# Mutating a minibinder against a Loigolactobacillus universal stress protein

A histidine, able both to hydrogen-bond and to offer a flat ring for packing, stands beside a phenylalanine on a helix of the universal stress protein from Loigolactobacillus. This protein is the target, and its sequence, which may represent a single domain, is: MYQNILVPLDGSHNAKAALLEASQLAHHFKSTLHLVTIVNEQRYVPYGYGMAYPADLFADLNHRAEQILTEAQTLLREHKSTAVTTQAVVRGIPKKIIAEDYAKEHPIDLIVMGKSGVDALSRVILGSTTAYVVRHSPTNVLVISDPEDN

The binder has 70 residues and begins as: SEEFEELKELLEVLLENGVKPIFYVDNKKLKKAFKEENPDADDKAFKKFLKKFFKKYGVEVIDEDEEEEQ

Here is the predicted structure of the unmutated complex.
């Protein structure tokens, strides 16, 4: 029974919607929510080419990741969630961490994630990270779509 | 089977909350459980069964071929 729920967070409203639904599931199943934010170092290697190599780039990325986790905890508190949570900032490629690597070290039995993240076009059915996770995860994936502002 | 009973309970909770999730299943455990109850079934029968099962709870099942441009 869904005891360990992975909730990837990137600060998007779809990820927040997924978090709230995961919180309700965790209340019912008495699950632990694994809140994970991923810092993708590979995304910034081209920007470091030449001379614009900020000394504190990864410190700034880690700070933003911690803010995302703080916002998630605030959101859970505002909705009076009683779910047990863990949180981590993980370095790596988001799709691989979510689909494969995190579950190797933790007993994840459900992934709850947003339809798309901050980078996705609004017309796509799934964001690229979510599509990869659905195809490659050995774990059930629940995809949550925030109702669009209609 | 126990896998489908657990899935049913999950879907019932989502339905009570008014949530219409998109659920992706290419889960080997669910397929194995289905084939144990339906030993002559092929993968096409499994996918059809899943779509019907999820539709009962208002959940859409999307496979990879439907990711083409709309």
């Amino acid at each position: 029974m869904y005891q360990n729920i992975l909730v990837p967070l990137d600060g998007s409203h779809n990820a927040k919607a997924a978090l709230l639904e995961a919180s309700q599931l965790a209340h019912h199943f008495k699950s632990t929510l694994h809140l994970v934010t991923i810092v993708n170092e590979q995304r910034y290697v081209p920007y470091g080419y030449g001379m614009a190599y900020p000394a504190d780039l990864f410190a700034d990325l880690n700070h933003r990741a911690e803010q995302i986790l703080t916002e998630a905890q605030t959101l859970l508190r505002e909705h009076k969630s009683t779910a047990v949570t863990t949180q981590a900032v993980v370095r790596g490629i988001p799709k691989k961490i979510i689909a494969e690597d995190y579950a190797k070290e933790h007993p994840i039995d459900l992934i709850v994630m947003g339809k798309s993240g901050v980078d996705a076009l609004s017309r796509v059915i799934l964001g690229s990270t979510t599509a990869y996770v659905v195809r490659h995860s050995p774990t059930n994936v629940l995809v949550i779509s925030d109702p669009e502002d209609n | 089977s126990e896998e489908f009973e657990e899935l049913k309970e999950l879907l019932e909770v989502l339905l009570e909350n008014g949530v219409k999730p998109i659920f992706y299943v290419d889960n080997k455990k669910l397929k194995k459980a289905f084939k144990e109850e339906n030993p002559d079934a092929d993968d096409k029968a499994f996918k059809k069964f899943l779509k019907k099962f999820f539709k009962k709870y208002g959940v859409e099942v999307i496979d990879e071929d439907e990711e083409e441009e709309q």

All structures and outcomes here are computed from models of the interface, not measured. Each step mutates the best design so far, called the baseline, and is compared with it. The starting design has no reliably predicted position on the target.

## Step 1: V13T

On a first look, V13T seems neutral for predicted binding. The mutation replaces one methyl group of a valine in the binder's first helix with a hydroxyl. Neither version docks convincingly, so there are no contacts to compare, and the starting design remains the baseline.

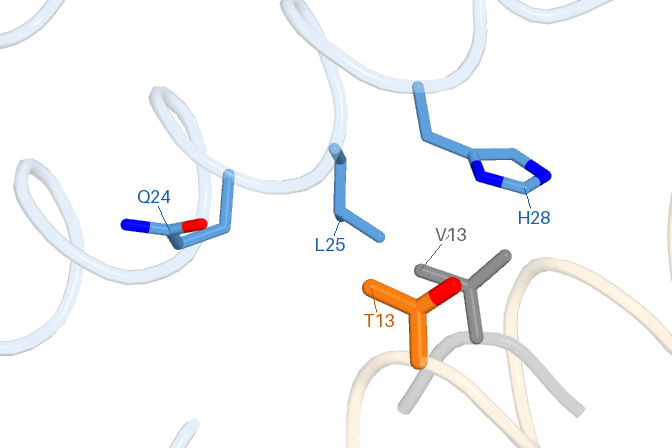
V13T near target Q24, L25 and H28, with the old side chain in gray, the new one in orange and target residues in blue. Throughout, dashed lines are the polar contacts of just the one model drawn; the discussion ignores those that don't recur across predictions.

## Step 2: V19L+K55E

Predicted affinity after V19L+K55E stands about level with the baseline. One mutation lengthens a hydrophobic side chain in a binder loop, and the other reverses a charge in the third helix. The binder's placement is still uncertain, and neither is kept.

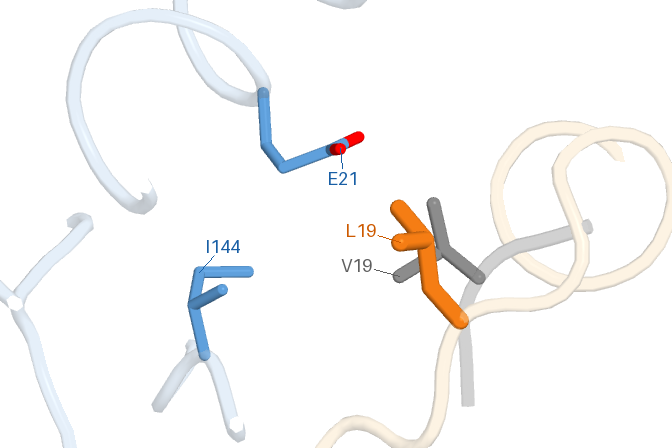
V19L with target E21 and I144.

## Step 3: Q70H

In the Q70H variant, modelled recognition of the target is essentially unchanged. Exchanging an amide for an imidazole at the binder's C-terminus yields no credible binding mode, and the baseline stays as it is.

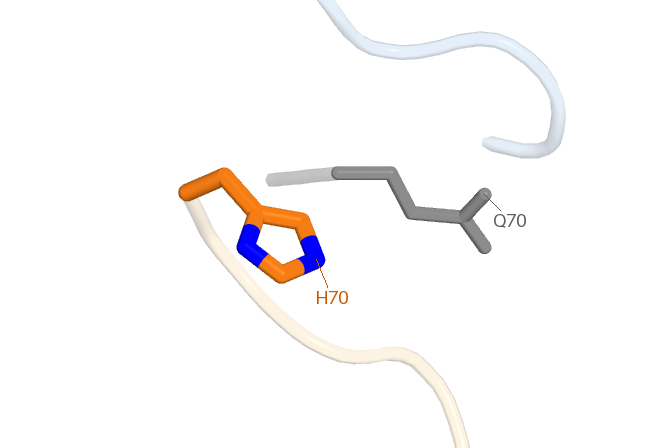
Q70H, with the old binder laid onto the new pose and no target residue close enough to draw.

## Step 4: N17R+Y24K

N17R+Y24K can be regarded as an upgrade to predicted binding. The binder now takes a definite position. Its R17, in the first helix, forms a salt bridge with target E21 and lies against both E21 and Q24. Its K24, in the first strand, pairs backbone to backbone with target V141, rests against V134 and V141, and hydrogen-bonds to the backbone of S137 and T139.

Lysine plausibly suits this spot because its hydrocarbon stem can cover the valines while its amine reaches the carbonyls of the target loop. Arginine, meanwhile, offers a charge and reach that asparagine lacks. The two arrive together, so neither can take sole credit, and both enter the baseline.

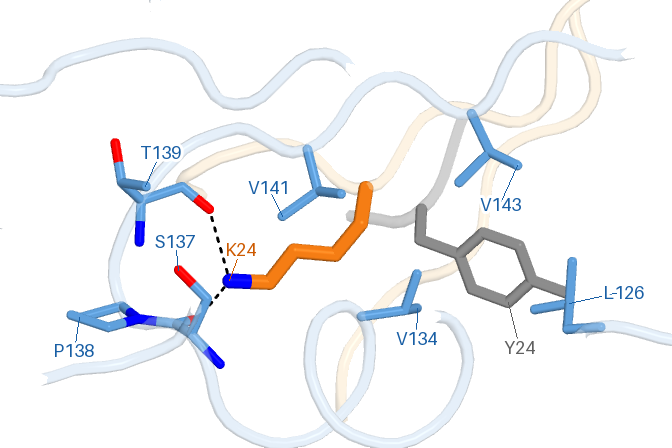
Y24K among target L126, V134, S137, P138, T139, V141 and V143.

## Step 5: R17H

With R17H, predicted affinity is diminished relative to the baseline. The histidine still touches target E21 and Q24 and hydrogen-bonds to both, but the salt bridge is gone. Binder L14 gains contact with E21 as V19 loses it, binder E3 leaves target M1, and K24 loses its bond to the T139 backbone.

A shorter, mostly uncharged side chain appears to be a poor substitute for arginine opposite this glutamate, even with hydrogen bonds to offer. R17 stays.

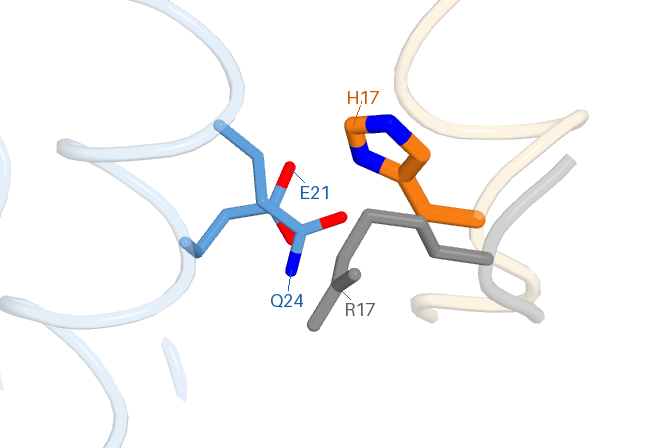
R17H facing target E21 and Q24.

## Step 6: V13I

The V13I mutant shows enhanced binding in the prediction. Valine at this first-helix position touches target Q24, L25 and H28, whereas isoleucine touches only L25 and H28, so the contacts alone do not explain the gain. The extra carbon may fit the leucine and the histidine ring more closely, and isoleucine is somewhat better tolerated in helices. I13 is carried forward.

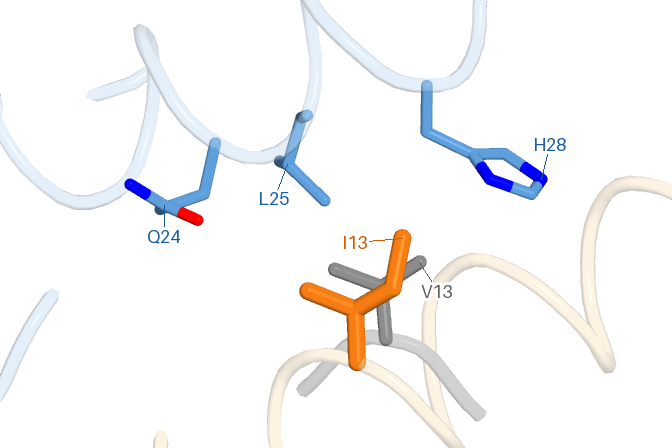
V13I beside target Q24, L25 and H28.

## Step 7: R17N+K24I

R17N+K24I appears to hurt predicted binding severely. The binder no longer settles anywhere with confidence. Asparagine at 17 cannot form the salt bridge with target E21, and isoleucine at 24, though hydrophobic enough for V134 and V141, has no amine for the backbone of S137 and T139.

The result is consistent with these polar contacts anchoring the complex, without showing which loss matters more. Both mutations are discarded.

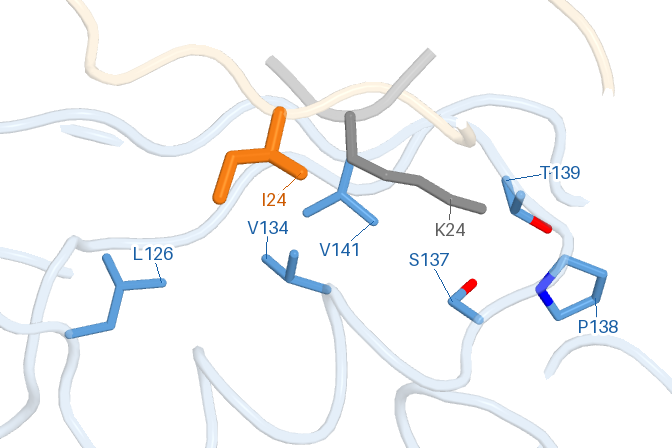
K24I with target L126, V134, S137, P138, T139 and V141.

## Step 8: I22M

After I22M, computed affinity is roughly level with that of the baseline. This strand position keeps its backbone hydrogen bond with target V143, and the longer methionine reaches target L126. Binder F23 also gains contact with target L110. The added hydrophobic contact brings no clear benefit in this design, and the mutation is not kept.

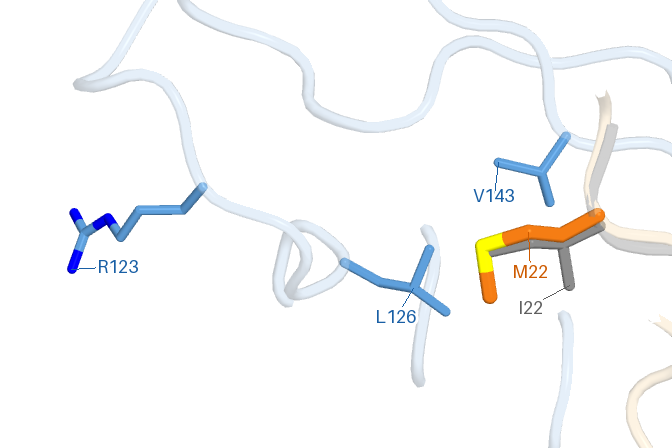
I22M near target R123, L126 and V143.

## Step 9: P21A

In the P21A variant, predicted recognition of the target is better. Proline in the binder's first strand sits against target L142, while alanine only grazes L142, V143 and I144. The gains lie next door, where binder V19 meets target I144 and K20 forms a backbone hydrogen bond with S145. Binder F23 loses contact with V141, and I62 with V134.

Proline restricts the backbone and lacks an amide hydrogen, so its removal probably lets the strand pairing extend farther along the target. A21 joins the baseline.

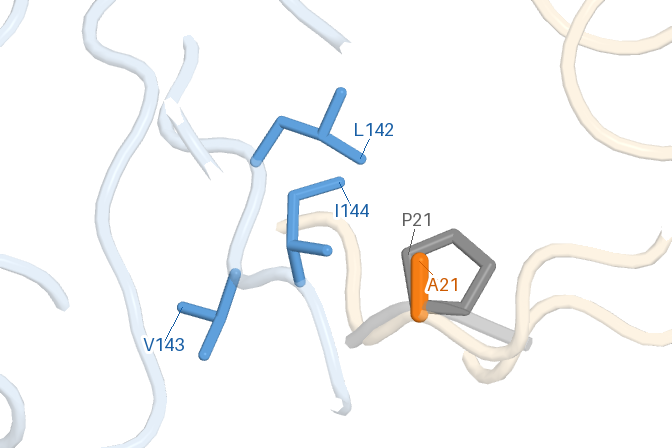
P21A alongside target L142, V143 and I144.

## Step 10: A21F+V25H

A21F+V25H amounts to a downgrade in predicted binding. Phenylalanine restores firm contact between binder position 21 and target L142, and binder F23 regains V141. In the loop after the strand, H25 only brushes target N140, as valine did.

These contacts do not account for the decline. The aromatic ring may crowd the paired strands, or histidine may suit the binder's loop less well, but the two effects cannot be separated. The baseline keeps A21 and V25.

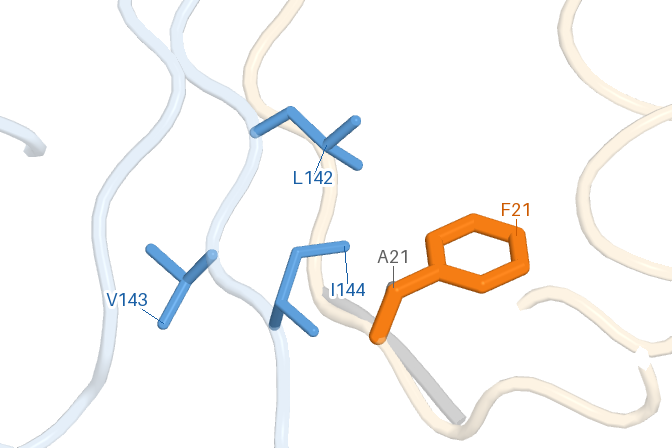
A21F with target L142, V143 and I144.

## Step 11: I22M+L30M

With I22M+L30M, predicted affinity improves over the baseline. Binder M22 retains the backbone bond with target V143 and adds side-chain contact with L126 and V143. In the second helix, M30 reaches target M1, where leucine had no lasting contact. Binder K20 also comes against S145, and I62 returns to V134.

Methionine's flexible, unbranched chain can reach hydrophobic surfaces that branched residues miss. The neutral result for I22M alone hints that L30M contributes, but that comparison predates P21A, so the credit remains uncertain. Both are carried forward.

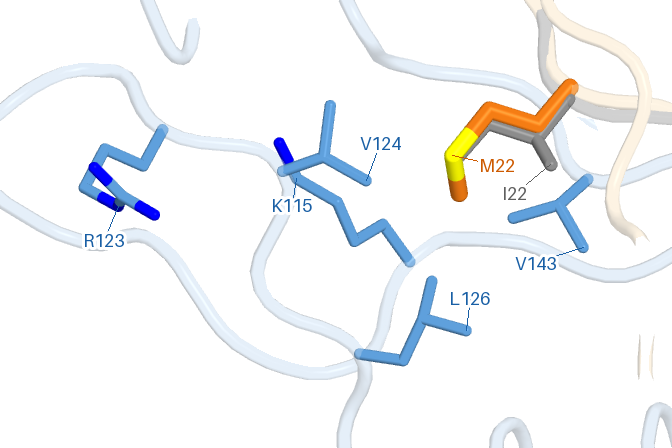
I22M with target K115, R123, V124, L126 and V143.

## Step 12: E16K+F23M+F53L+V61Y

The E16K+F23M+F53L+V61Y mutant has enhanced binding in the model. Only binder position 23, in the strand, is in steady contact with the target: phenylalanine touches L110, N140 and L142, and methionine keeps N140 and L142. Positions 16 in the first helix, 53 in the third and 61 in a loop make no persistent contact before or after.

The contacts therefore offer no explanation. Changes in the binder's internal packing or overall charge might be responsible, but no single mutation can be credited. All four pass into the baseline.

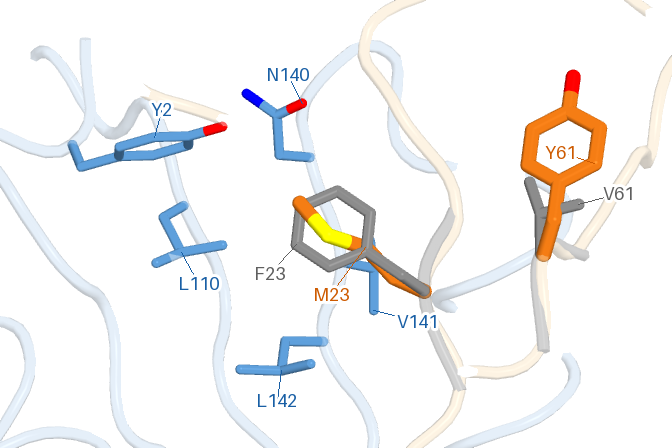
F23M and V61Y with target Y2, L110, N140, V141 and L142.

## Step 13: M30G

M30G seems to hurt predicted binding. Glycine has no side chain to reach target M1, and the neighbouring binder residue K29 loses its contact with M1 as well. Glycine also tends to destabilize helices, so the cost may reflect both lost packing and a looser second helix. M30 is retained.

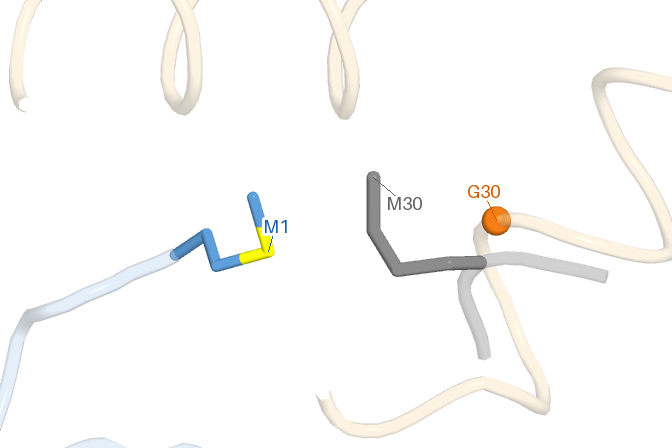
M30G beside target M1.

## Step 14: D26S

Modelled affinity after D26S falls below that of the baseline. Both residues, in the loop following the binder's strand, lie against target T139 and make a backbone hydrogen bond to N140. Serine even adds a hydrogen bond to the backbone of P138.

The loss is thus not evident from the contacts. Aspartate often stabilizes turns and the starts of helices, and it may help shape this loop. D26 stays.

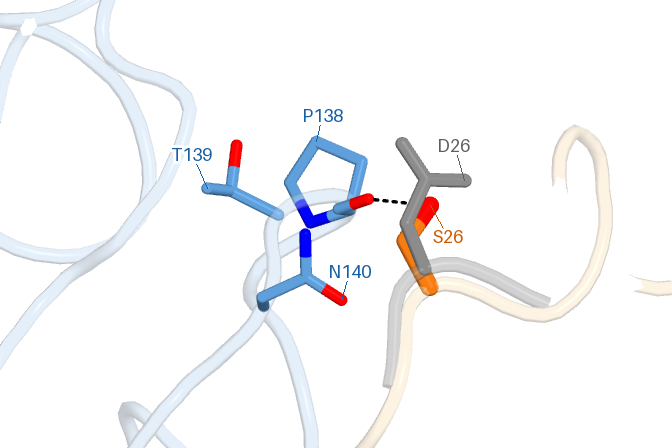
D26S with target P138, T139 and N140.

## Step 15: E9Q+I13N

In the E9Q+I13N variant, predicted recognition of the target is largely intact. Both mutations lie in the binder's first helix. Q9 keeps the glutamate's hydrogen bond to target H28 and its contact with F29, but no longer packs against H28. N13 still touches L25 and also gives up H28.

The bond to H28 evidently does not require a negative charge. Tolerance of asparagine also cautions against reading the V13I gain as a strict need for hydrophobic bulk, although the two mutations could offset each other. Neither is kept.

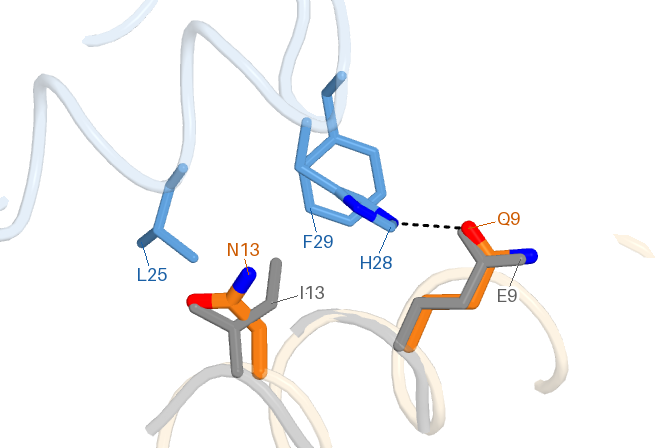
E9Q and I13N facing target L25, H28 and F29.

## Step 16: L7S+K24D

L7S+K24D is a large downgrade to predicted binding. The binder loses any dependable placement. Its L7, in the first helix, had only glancing contact with target Y2, whereas K24 covered V134 and V141 and bonded to the backbone of S137 and T139.

Aspartate is short and negatively charged, and so is poorly matched to both the valines and the loop carbonyls. K24D is the likelier cause, though L7S could also weaken the binder's fold. Both are discarded.

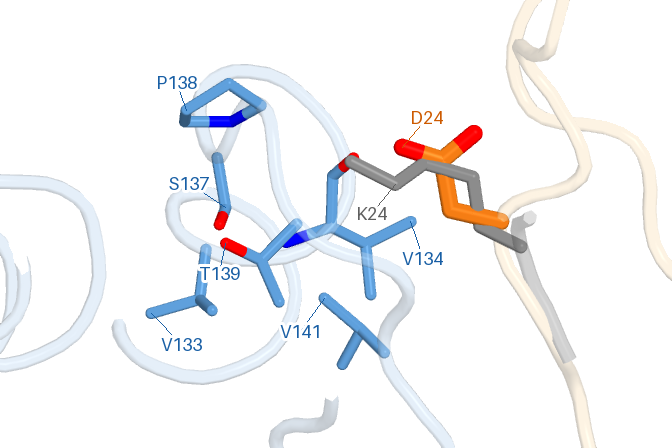
K24D with target V133, V134, S137, P138, T139 and V141.

## The resulting design

The best design is the one reached in step 12, carrying V13I+E16K+N17R+P21A+I22M+F23M+Y24K+L30M+F53L+V61Y. It has a confidently modelled interface and is predicted to bind far better than the starting design.

Its sequence is: SEEFEELKELLEILLKRGVKAMMKVDNKKMKKAFKEENPDADDKAFKKFLKKLFKKYGVEYIDEDEEEEQ

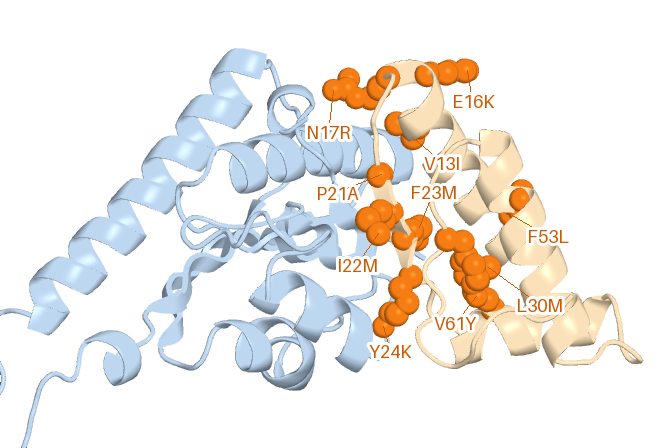
The whole final complex, with the target in pale blue, the binder in pale orange and the side chains that differ from the start as orange spheres.

## What the target wants from a binder

The predictions favor a strand that pairs with the target backbone, with binder positions 24, 22 and 20 bonding to V141, V143 and S145. Lysine is favored at 24, where it covers V134 and V141 and reaches the backbone of S137 and T139. Both variants that replace it lose their placement, although each carries a second mutation. Alanine is preferred to proline at 21. Flexible hydrophobic side chains fit beside it, with binder M22 against target I125, L126 and V143, and M23 against N140 and L142.

The predictions also favor a helix laid along the target's helix, with a long, positive arginine at binder position 17 opposite E21. Binder L10 and I13 cover target L25, and L14 meets L142. Position 9 hydrogen-bonds to target H28 as either glutamate or glutamine, and position 13 appears fairly tolerant. Beyond the strand, aspartate is favored at binder position 26 next to target T139 and N140, and methionine at 30 against target M1.

The models argue against histidine at 17, proline at 21, serine at 26 and glycine at 30. Less certainly, because they come with other mutations, they also disfavor isoleucine or aspartate at 24 and phenylalanine at 21. An added contact is not sufficient reason to keep a mutation, since several variants gain one with no rise in predicted affinity.